# An antibody Fv against a clostridial FeoA-like protein

The binder covers a surface of strands, flanked by loops and helices, that mixes hydrophobic side chains with positive charges. The target is a ferrous iron transporter FeoA-like domain-containing protein from Clostridia, possibly just one domain of it.

Target sequence: MKNHIIKEYKPTLLNDINSGEIVKVKEIMGGRNCRNKLMEIGILEGTPIRVLSNSGGPLIVMVGNSRFALGHGMAQKIAVV

Starting design: VH: EVQLVESGGGLVQPGGSLRLSCAASGFTLRYYPIHWVRQAPGKGLEWVASIFAPLSETSYADSVKGRFTISADTSKNTAYLQMNSLRAEDTAVYYCARQAREDEIWRLDEGAFDYWGQGTLVTVSS VL: DIQMTQSPSSLSASVGDRVTITCRASQSVFNDLAWYQQKPGKAPKLLIYSFNKLQSGVPSRFSGSRSGTDFTLTISSLQPEDFATYYCQQGRYGETGPTFGQGTKVEIK

Co-folded model of the target and the binder:
Amino acid sequence: MKNHIIKEYKPTLLNDINSGEIVKVKEIMGGRNCRNKLMEIGILEGTPIRVLSNSGGPLIVMVGNSRFALGHGMAQKIAVV
Amino acid sequence: EVQLVESGGGLVQPGGSLRLSCAASGFTLRYYPIHWVRQAPGKGLEWVASIFAPLSETSYADSVKGRFTISADTSKNTAYLQMNSLRAEDTAVYYCARQAREDEIWRLDEGAFDYWGQGTLVTVSS
Amino acid sequence: DIQMTQSPSSLSASVGDRVTITCRASQSVFNDLAWYQQKPGKAPKLLIYSFNKLQSGVPSRFSGSRSGTDFTLTISSLQPEDFATYYCQQGRYGETGPTFGQGTKVEIK
């Protein structure tokens, strides 16, 4: 039997991405409220996100042509590749 | 309790310089856009300048470009407005203000100002 | 440059009156409009953000609405502490920066 990979335990999170990097949303691990809030600003599976700043406060990101600040609690719910 | 306290206003002659300070307490200044807004005696509100320290971004109203410089010292939790080549029309009460944000997600490129200082008066007169 | 035009410039009203103040944007600002109250010698105080959201601690007699580029602040029953000057503000940065309406002074009749 193959090993099962429990992907919830080791995803790369948006919260951990360094300033200047571009990543793509793999999975949103929050509940319906979290997913709806992210969808309202255009963050879905497959969405490219540029991290403009990750320097101890909220994460500053570019999504499309708009800039957002994400609290770390929200950024921890976004798995990326 | 969030507070912003302006200081450094006073009487100055045309062509002179002043530096205003905006000391923040109850929040970490570098996590918010900070704005200067002025109000000439008996007149309305006019936005002057903004700074957002995490991105090293500043912006200015056309009326002050090239003469005013906004900056921040995040170690002192303080923003500054360096005002050079002052003119009579720069006479105003100068407020600093914090842009509002939500805890989880908020838009950086727009927003209201949720906390204001009490202002500091700058008078430019012979 | 986005111009914000308030009307009226001033009004006289009695305690208990319903008061409306209008702010027109010269172009679309979407929902990014705020209302402030300012009393003499004091800093402005945020009342409404995102055109219709009440700031914490602001009485429910204040409300905001929008029709296209026309925005309205309503005070449903004017109280003695509401005699002040009111400003609207669009908050977009970019090339134009935030701009304010010229203000509406609400005076006791």

Every structure and binding outcome here is computed rather than measured. Numbering runs sequentially along each chain, and binder residues are marked VH or VL. Each candidate adds one mutation to the running best, initially the starting design, and replaces it only by outperforming it.

## VH p.Pro54Gly

Q: Briefly, what does p.Pro54Gly do to binding?

A: It is predicted to impair it. Proline and glycine both just graze target Ser53 from CDR-H2, so contacts offer no explanation. Glycine's flexibility may loosen the loop.

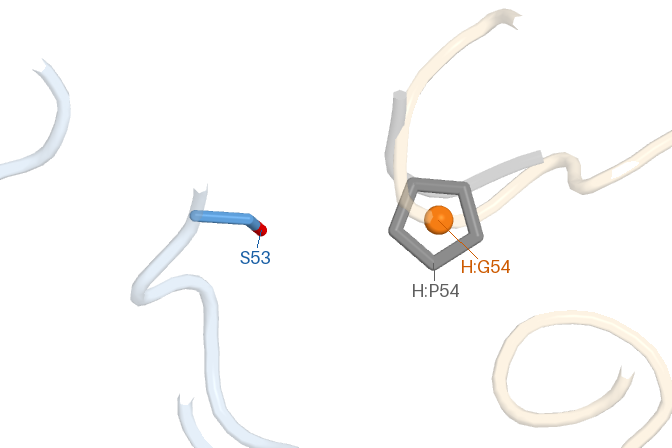
VH p.Pro54Gly beside target Ser53, with the old side chain gray, the new one orange and the target blue. Here and below, any dashes link polar atoms that lie close in one sampled model; the description keeps to bonds found in a majority of the models.

## VH p.Leu108Met

Q: How does p.Leu108Met fare against the running best?

A: It fares worse in the prediction. In CDR-H3, leucine lies against target Arg67 and forms a backbone hydrogen bond with it. Methionine keeps both interactions and adds Ile60 and Phe68, but perhaps its flexibility costs more than these contacts repay.

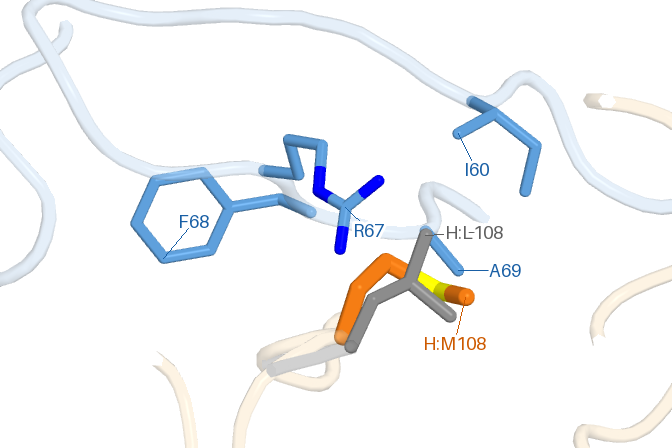
VH p.Leu108Met with target Ile60, Arg67, Phe68 and Ala69.

## VH p.Leu55Tyr

Q: Does p.Leu55Tyr damage binding?

A: It does; predicted binding suffers badly. This CDR-H2 leucine rests on target Leu52 and Ile60. Tyrosine keeps Leu52 but exchanges Ile60 for Ser53, suggesting that its ring fits this aliphatic patch poorly.

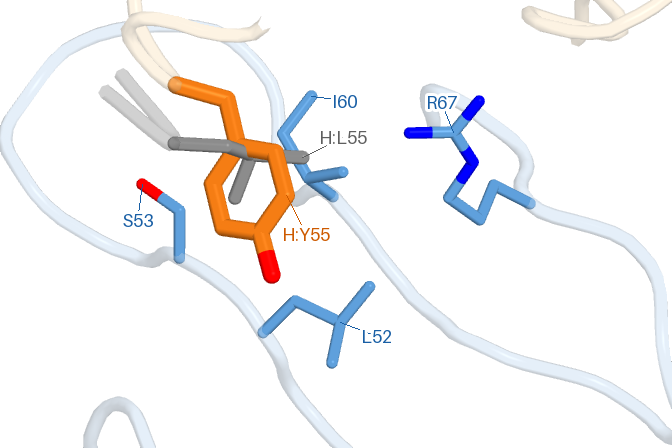
VH p.Leu55Tyr with target Leu52, Ser53, Ile60 and Arg67.

## VH p.Arg107Tyr

Q: In short, how does p.Arg107Tyr affect binding?

A: It impairs modelled binding. Both side chains lean on target Phe68 from CDR-H3, leaving the decline unexplained by contacts. Arginine's positive charge may matter, with target Glu40 nearby.

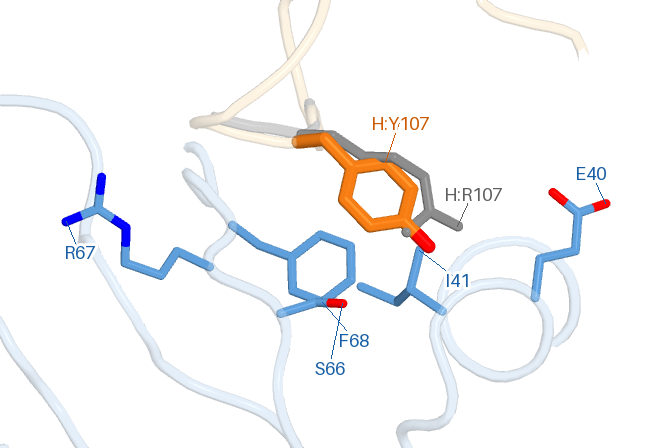
VH p.Arg107Tyr with target Glu40, Ile41, Ser66, Arg67 and Phe68.

## VH p.Trp106Phe

Q: How does p.Trp106Phe compare with the running best?

A: It is predicted to fare far worse. This CDR-H3 tryptophan covers target Pro58 and Ala69, with a backbone hydrogen bond to Ala69. Phenylalanine retains the Ala69 interactions but leaves Pro58. VH Glu104 also loses its salt bridge to target Lys37, so the damage may come from a shifted loop.

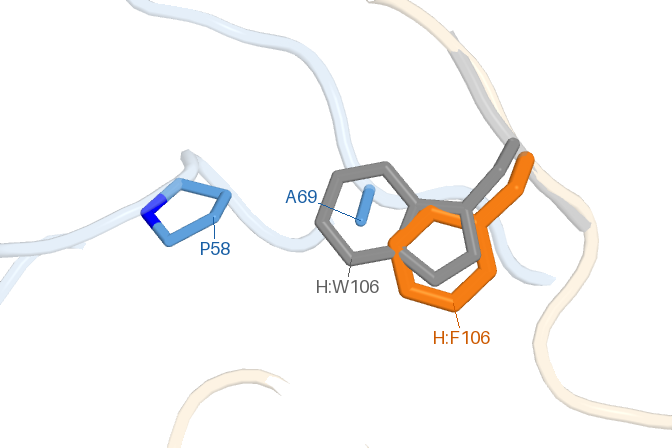
VH p.Trp106Phe with target Pro58 and Ala69.

## VH p.Asp109Phe

Q: Does p.Asp109Phe harm binding?

A: It does; computed binding suffers. This CDR-H3 aspartate forms a salt bridge with target Arg67, which phenylalanine only brushes. VH Glu57 settles closer against that arginine, but apparently cannot make up for the lost charge pair.

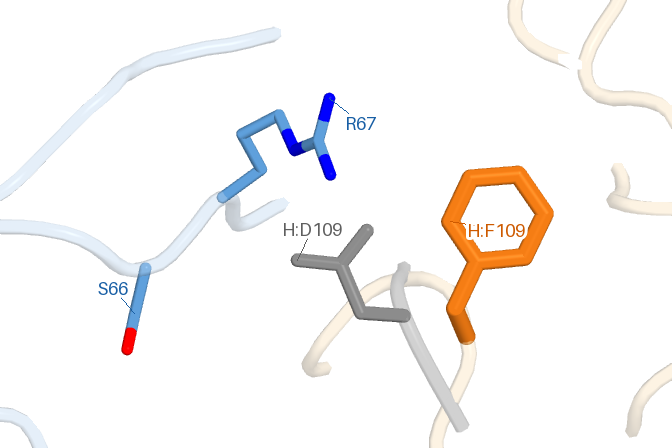
VH p.Asp109Phe with target Ser66 and Arg67.

## VH p.Ile105Tyr

Q: Briefly, what does p.Ile105Tyr mean for binding?

A: The prediction is a severe impairment. This CDR-H3 isoleucine nestles among target Lys37, Leu38, Ile41, Leu70 and Met74. Tyrosine gives up Lys37 and Leu38 and hydrogen-bonds to Glu40, while VH Glu104 gains packing against Lys37. The new interactions seem a poor trade for a snug hydrophobic fit.

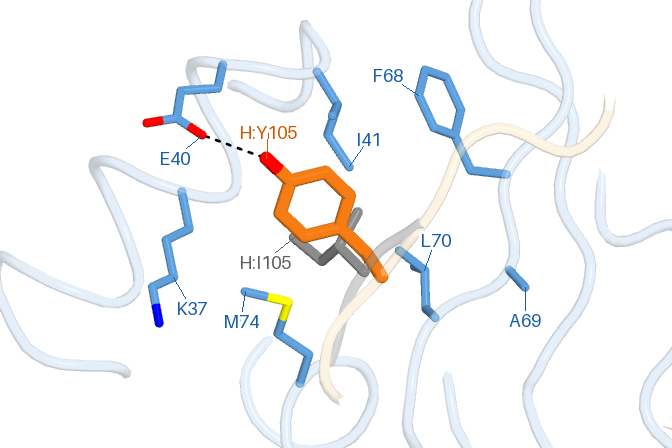
VH p.Ile105Tyr with target Lys37, Glu40, Ile41, Leu70 and Met74.

## VH p.Phe52Trp

Q: How does p.Phe52Trp fare against the running best?

A: It fares far worse in the model. This CDR-H2 phenylalanine sits on target Ile60. With tryptophan, the complex cannot be placed reliably, so the new contacts are unknown and crowding by the larger ring is only a guess.

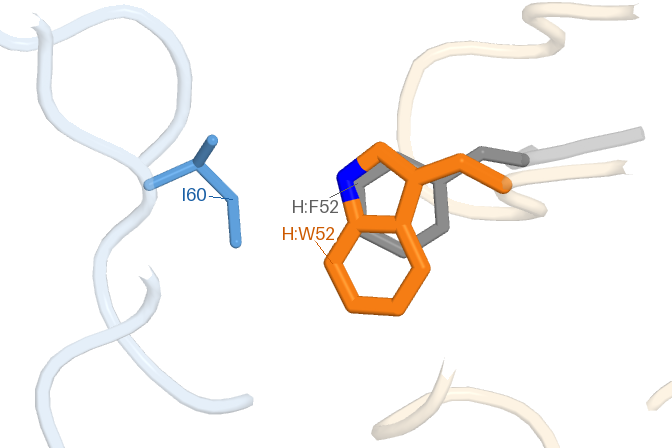
VH p.Phe52Trp with target Ile60.

## VH p.Arg107Gln

Q: Is p.Arg107Gln damaging to binding?

A: It is; predicted binding suffers. Glutamine preserves arginine's contact with target Phe68, just as tyrosine does. Being polar and flexible appears insufficient without arginine's charge or reach.

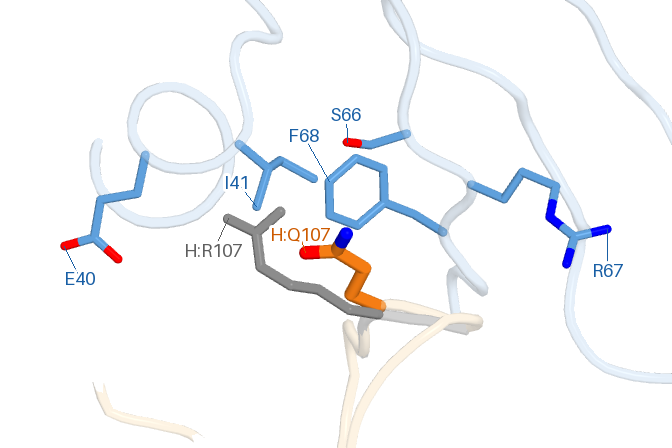
VH p.Arg107Gln with target Glu40, Ile41, Ser66, Arg67 and Phe68.

## VH p.Leu55Phe

Q: In brief, what is the effect of p.Leu55Phe?

A: It greatly impairs predicted binding. Phenylalanine keeps target Ile60 but trades Leu52 for Ser53. CDR-H3 contacts change too: VH Asp103 takes over the salt bridge to target Lys37 from VH Glu104, which now presses on target Gly71, and VH Glu102 approaches the like-charged target Glu40. Neither aromatic ring spans Leu52 and Ile60 as leucine does, which may explain both declines.

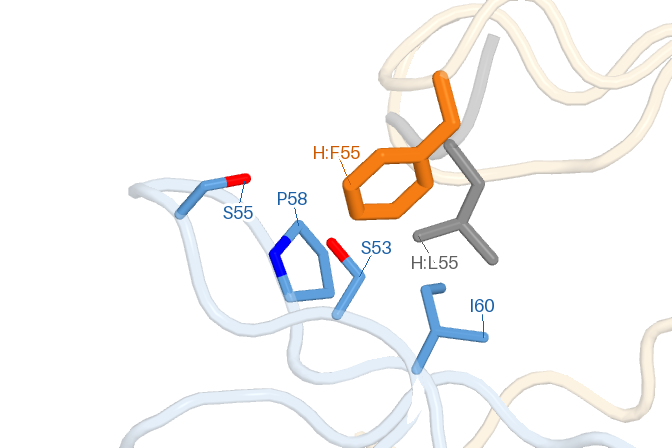
VH p.Leu55Phe with target Ser53, Ser55, Pro58 and Ile60, the old binder superimposed on the new pose.

## VH p.Ile105Trp

Q: How does p.Ile105Trp compare with the running best?

A: It is expected to fare far worse. Tryptophan keeps target Ile41 and Leu70 and reaches Phe68, but loses Lys37, Leu38 and Met74. Like tyrosine, it seems too bulky to sit where isoleucine does.

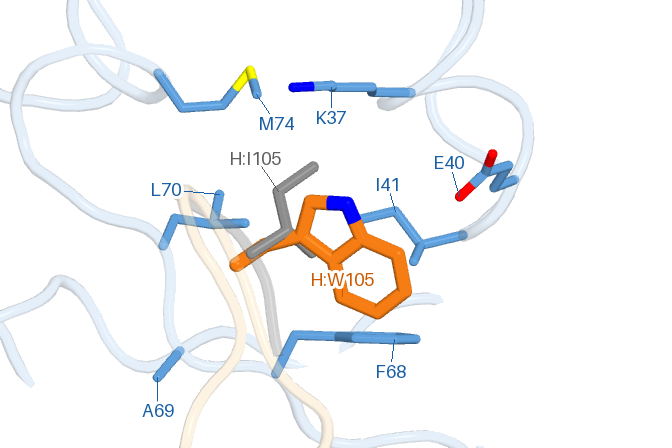
VH p.Ile105Trp with target Lys37, Ile41, Phe68, Leu70 and Met74.

## VH p.Gly111Ile

Q: Does p.Gly111Ile damage binding?

A: It doesn't; predicted binding improves, and this candidate becomes the running best. Neither residue at this CDR-H3 position touches the target consistently, but VL Tyr93 in CDR-L3 now rests against target Arg67. The benefit is probably indirect, with isoleucine stiffening its loop or repositioning its neighbours.

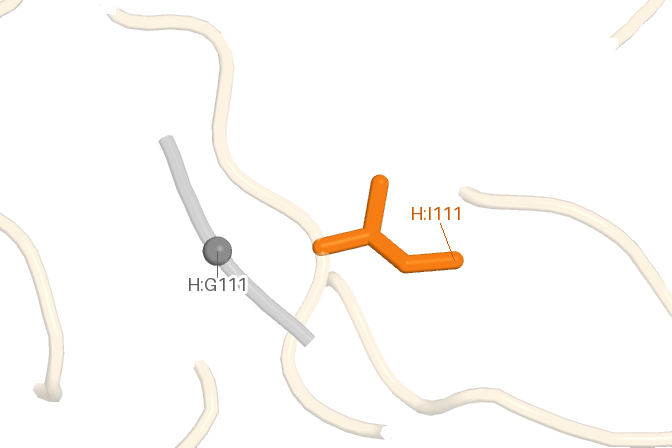
VH p.Gly111Ile, with no target residue near enough to draw.

## VH p.Trp106Thr

Q: Briefly, what does p.Trp106Thr do to binding?

A: It is predicted to improve it, and is carried forward alongside VH Ile111. Threonine keeps the backbone hydrogen bond to target Ala69 but surrenders tryptophan's packing on Pro58 and Ala69, which VH Arg101 takes up. A small side chain may make room for that neighbour in a way phenylalanine does not, although phenylalanine was tried without VH Ile111.

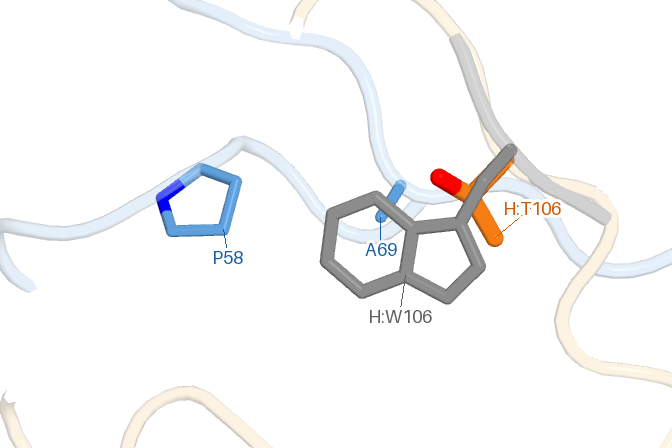
VH p.Trp106Thr with target Pro58 and Ala69.

## VH p.Arg107Leu

Q: How does p.Arg107Leu fare against the running best?

A: It fares far worse in the prediction. Leucine still meets target Phe68, so contacts again give no answer. Tyrosine, glutamine and leucine all remove the positive charge, a plausible common cause.

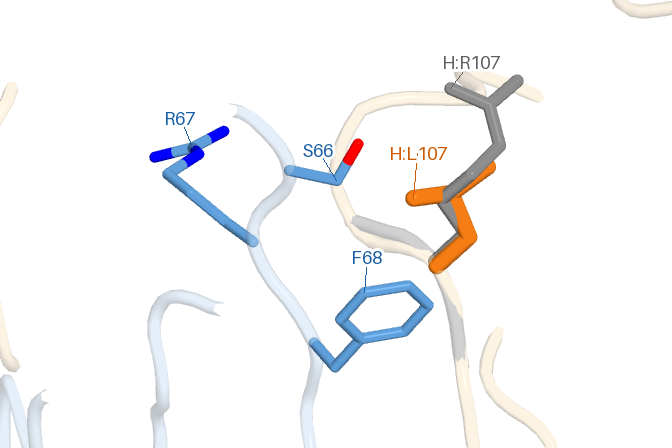
VH p.Arg107Leu with target Ser66, Arg67 and Phe68.

## VH p.Arg101Ile

Q: Does p.Arg101Ile harm binding?

A: It doesn't; modelled binding improves, and the mutation is kept. This CDR-H3 arginine lies across target Pro58 and Ala69, whereas isoleucine touches only Ala69. A compact, uncharged side chain may suit this nonpolar spot better despite covering less of it.

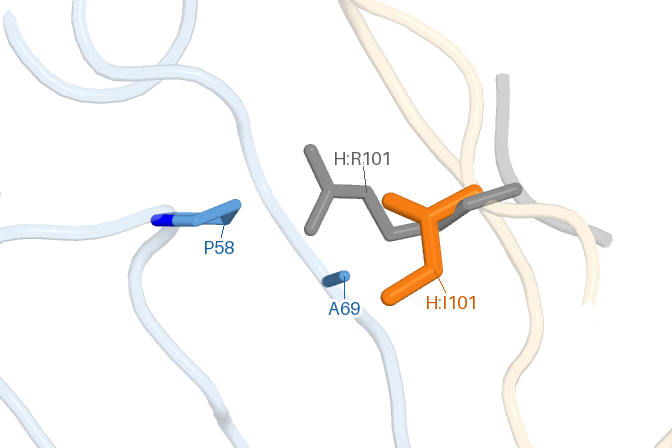
VH p.Arg101Ile with target Pro58 and Ala69.

## The final design

The overall best combines VH p.Gly111Ile, p.Trp106Thr and p.Arg101Ile. It is predicted to bind far better than the starting design, with a confidently modelled interface.

Final sequence: VH: EVQLVESGGGLVQPGGSLRLSCAASGFTLRYYPIHWVRQAPGKGLEWVASIFAPLSETSYADSVKGRFTISADTSKNTAYLQMNSLRAEDTAVYYCARQAIEDEITRLDEIAFDYWGQGTLVTVSS VL: DIQMTQSPSSLSASVGDRVTITCRASQSVFNDLAWYQQKPGKAPKLLIYSFNKLQSGVPSRFSGSRSGTDFTLTISSLQPEDFATYYCQQGRYGETGPTFGQGTKVEIK

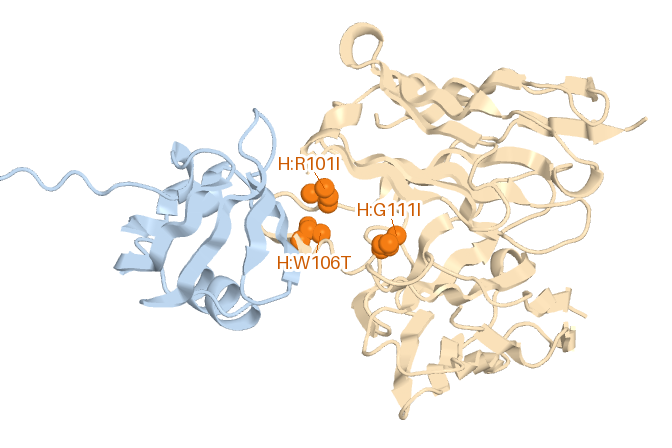
The final complex, with the target pale blue, the binder pale orange and the side chains that differ from the start as orange spheres.

## What this target wants

The predictions favor a CDR-H3 that runs along the target's strand, with backbone hydrogen bonds from VH Leu108, Thr106 and Glu104 to target Arg67, Ala69 and Gly71, respectively. They favor a small residue at VH 106, followed by isoleucine at VH 101, and isoleucine over glycine at VH 111, away from the target.

Hydrophobic fit appears to matter more than size. VH Ile105 sits among target Leu38, Ile41, Leu70 and Met74, VH Leu55 spans target Leu52 and Ile60, and VH Phe52 and Leu108 also meet Ile60. VH Tyr31 covers the target's Gly56–Pro58 loop.

Acidic side chains answer the target's positive charges: VH Glu57 and Asp109 pair with Arg67, and VH Glu104 with Lys37. Arginine remains the preferred residue at VH 107.

The predictions disfavor aromatic rings at VH 55, 105 and 109, tryptophan at VH 52, glycine at VH 54, phenylalanine at VH 106 and methionine at VH 108.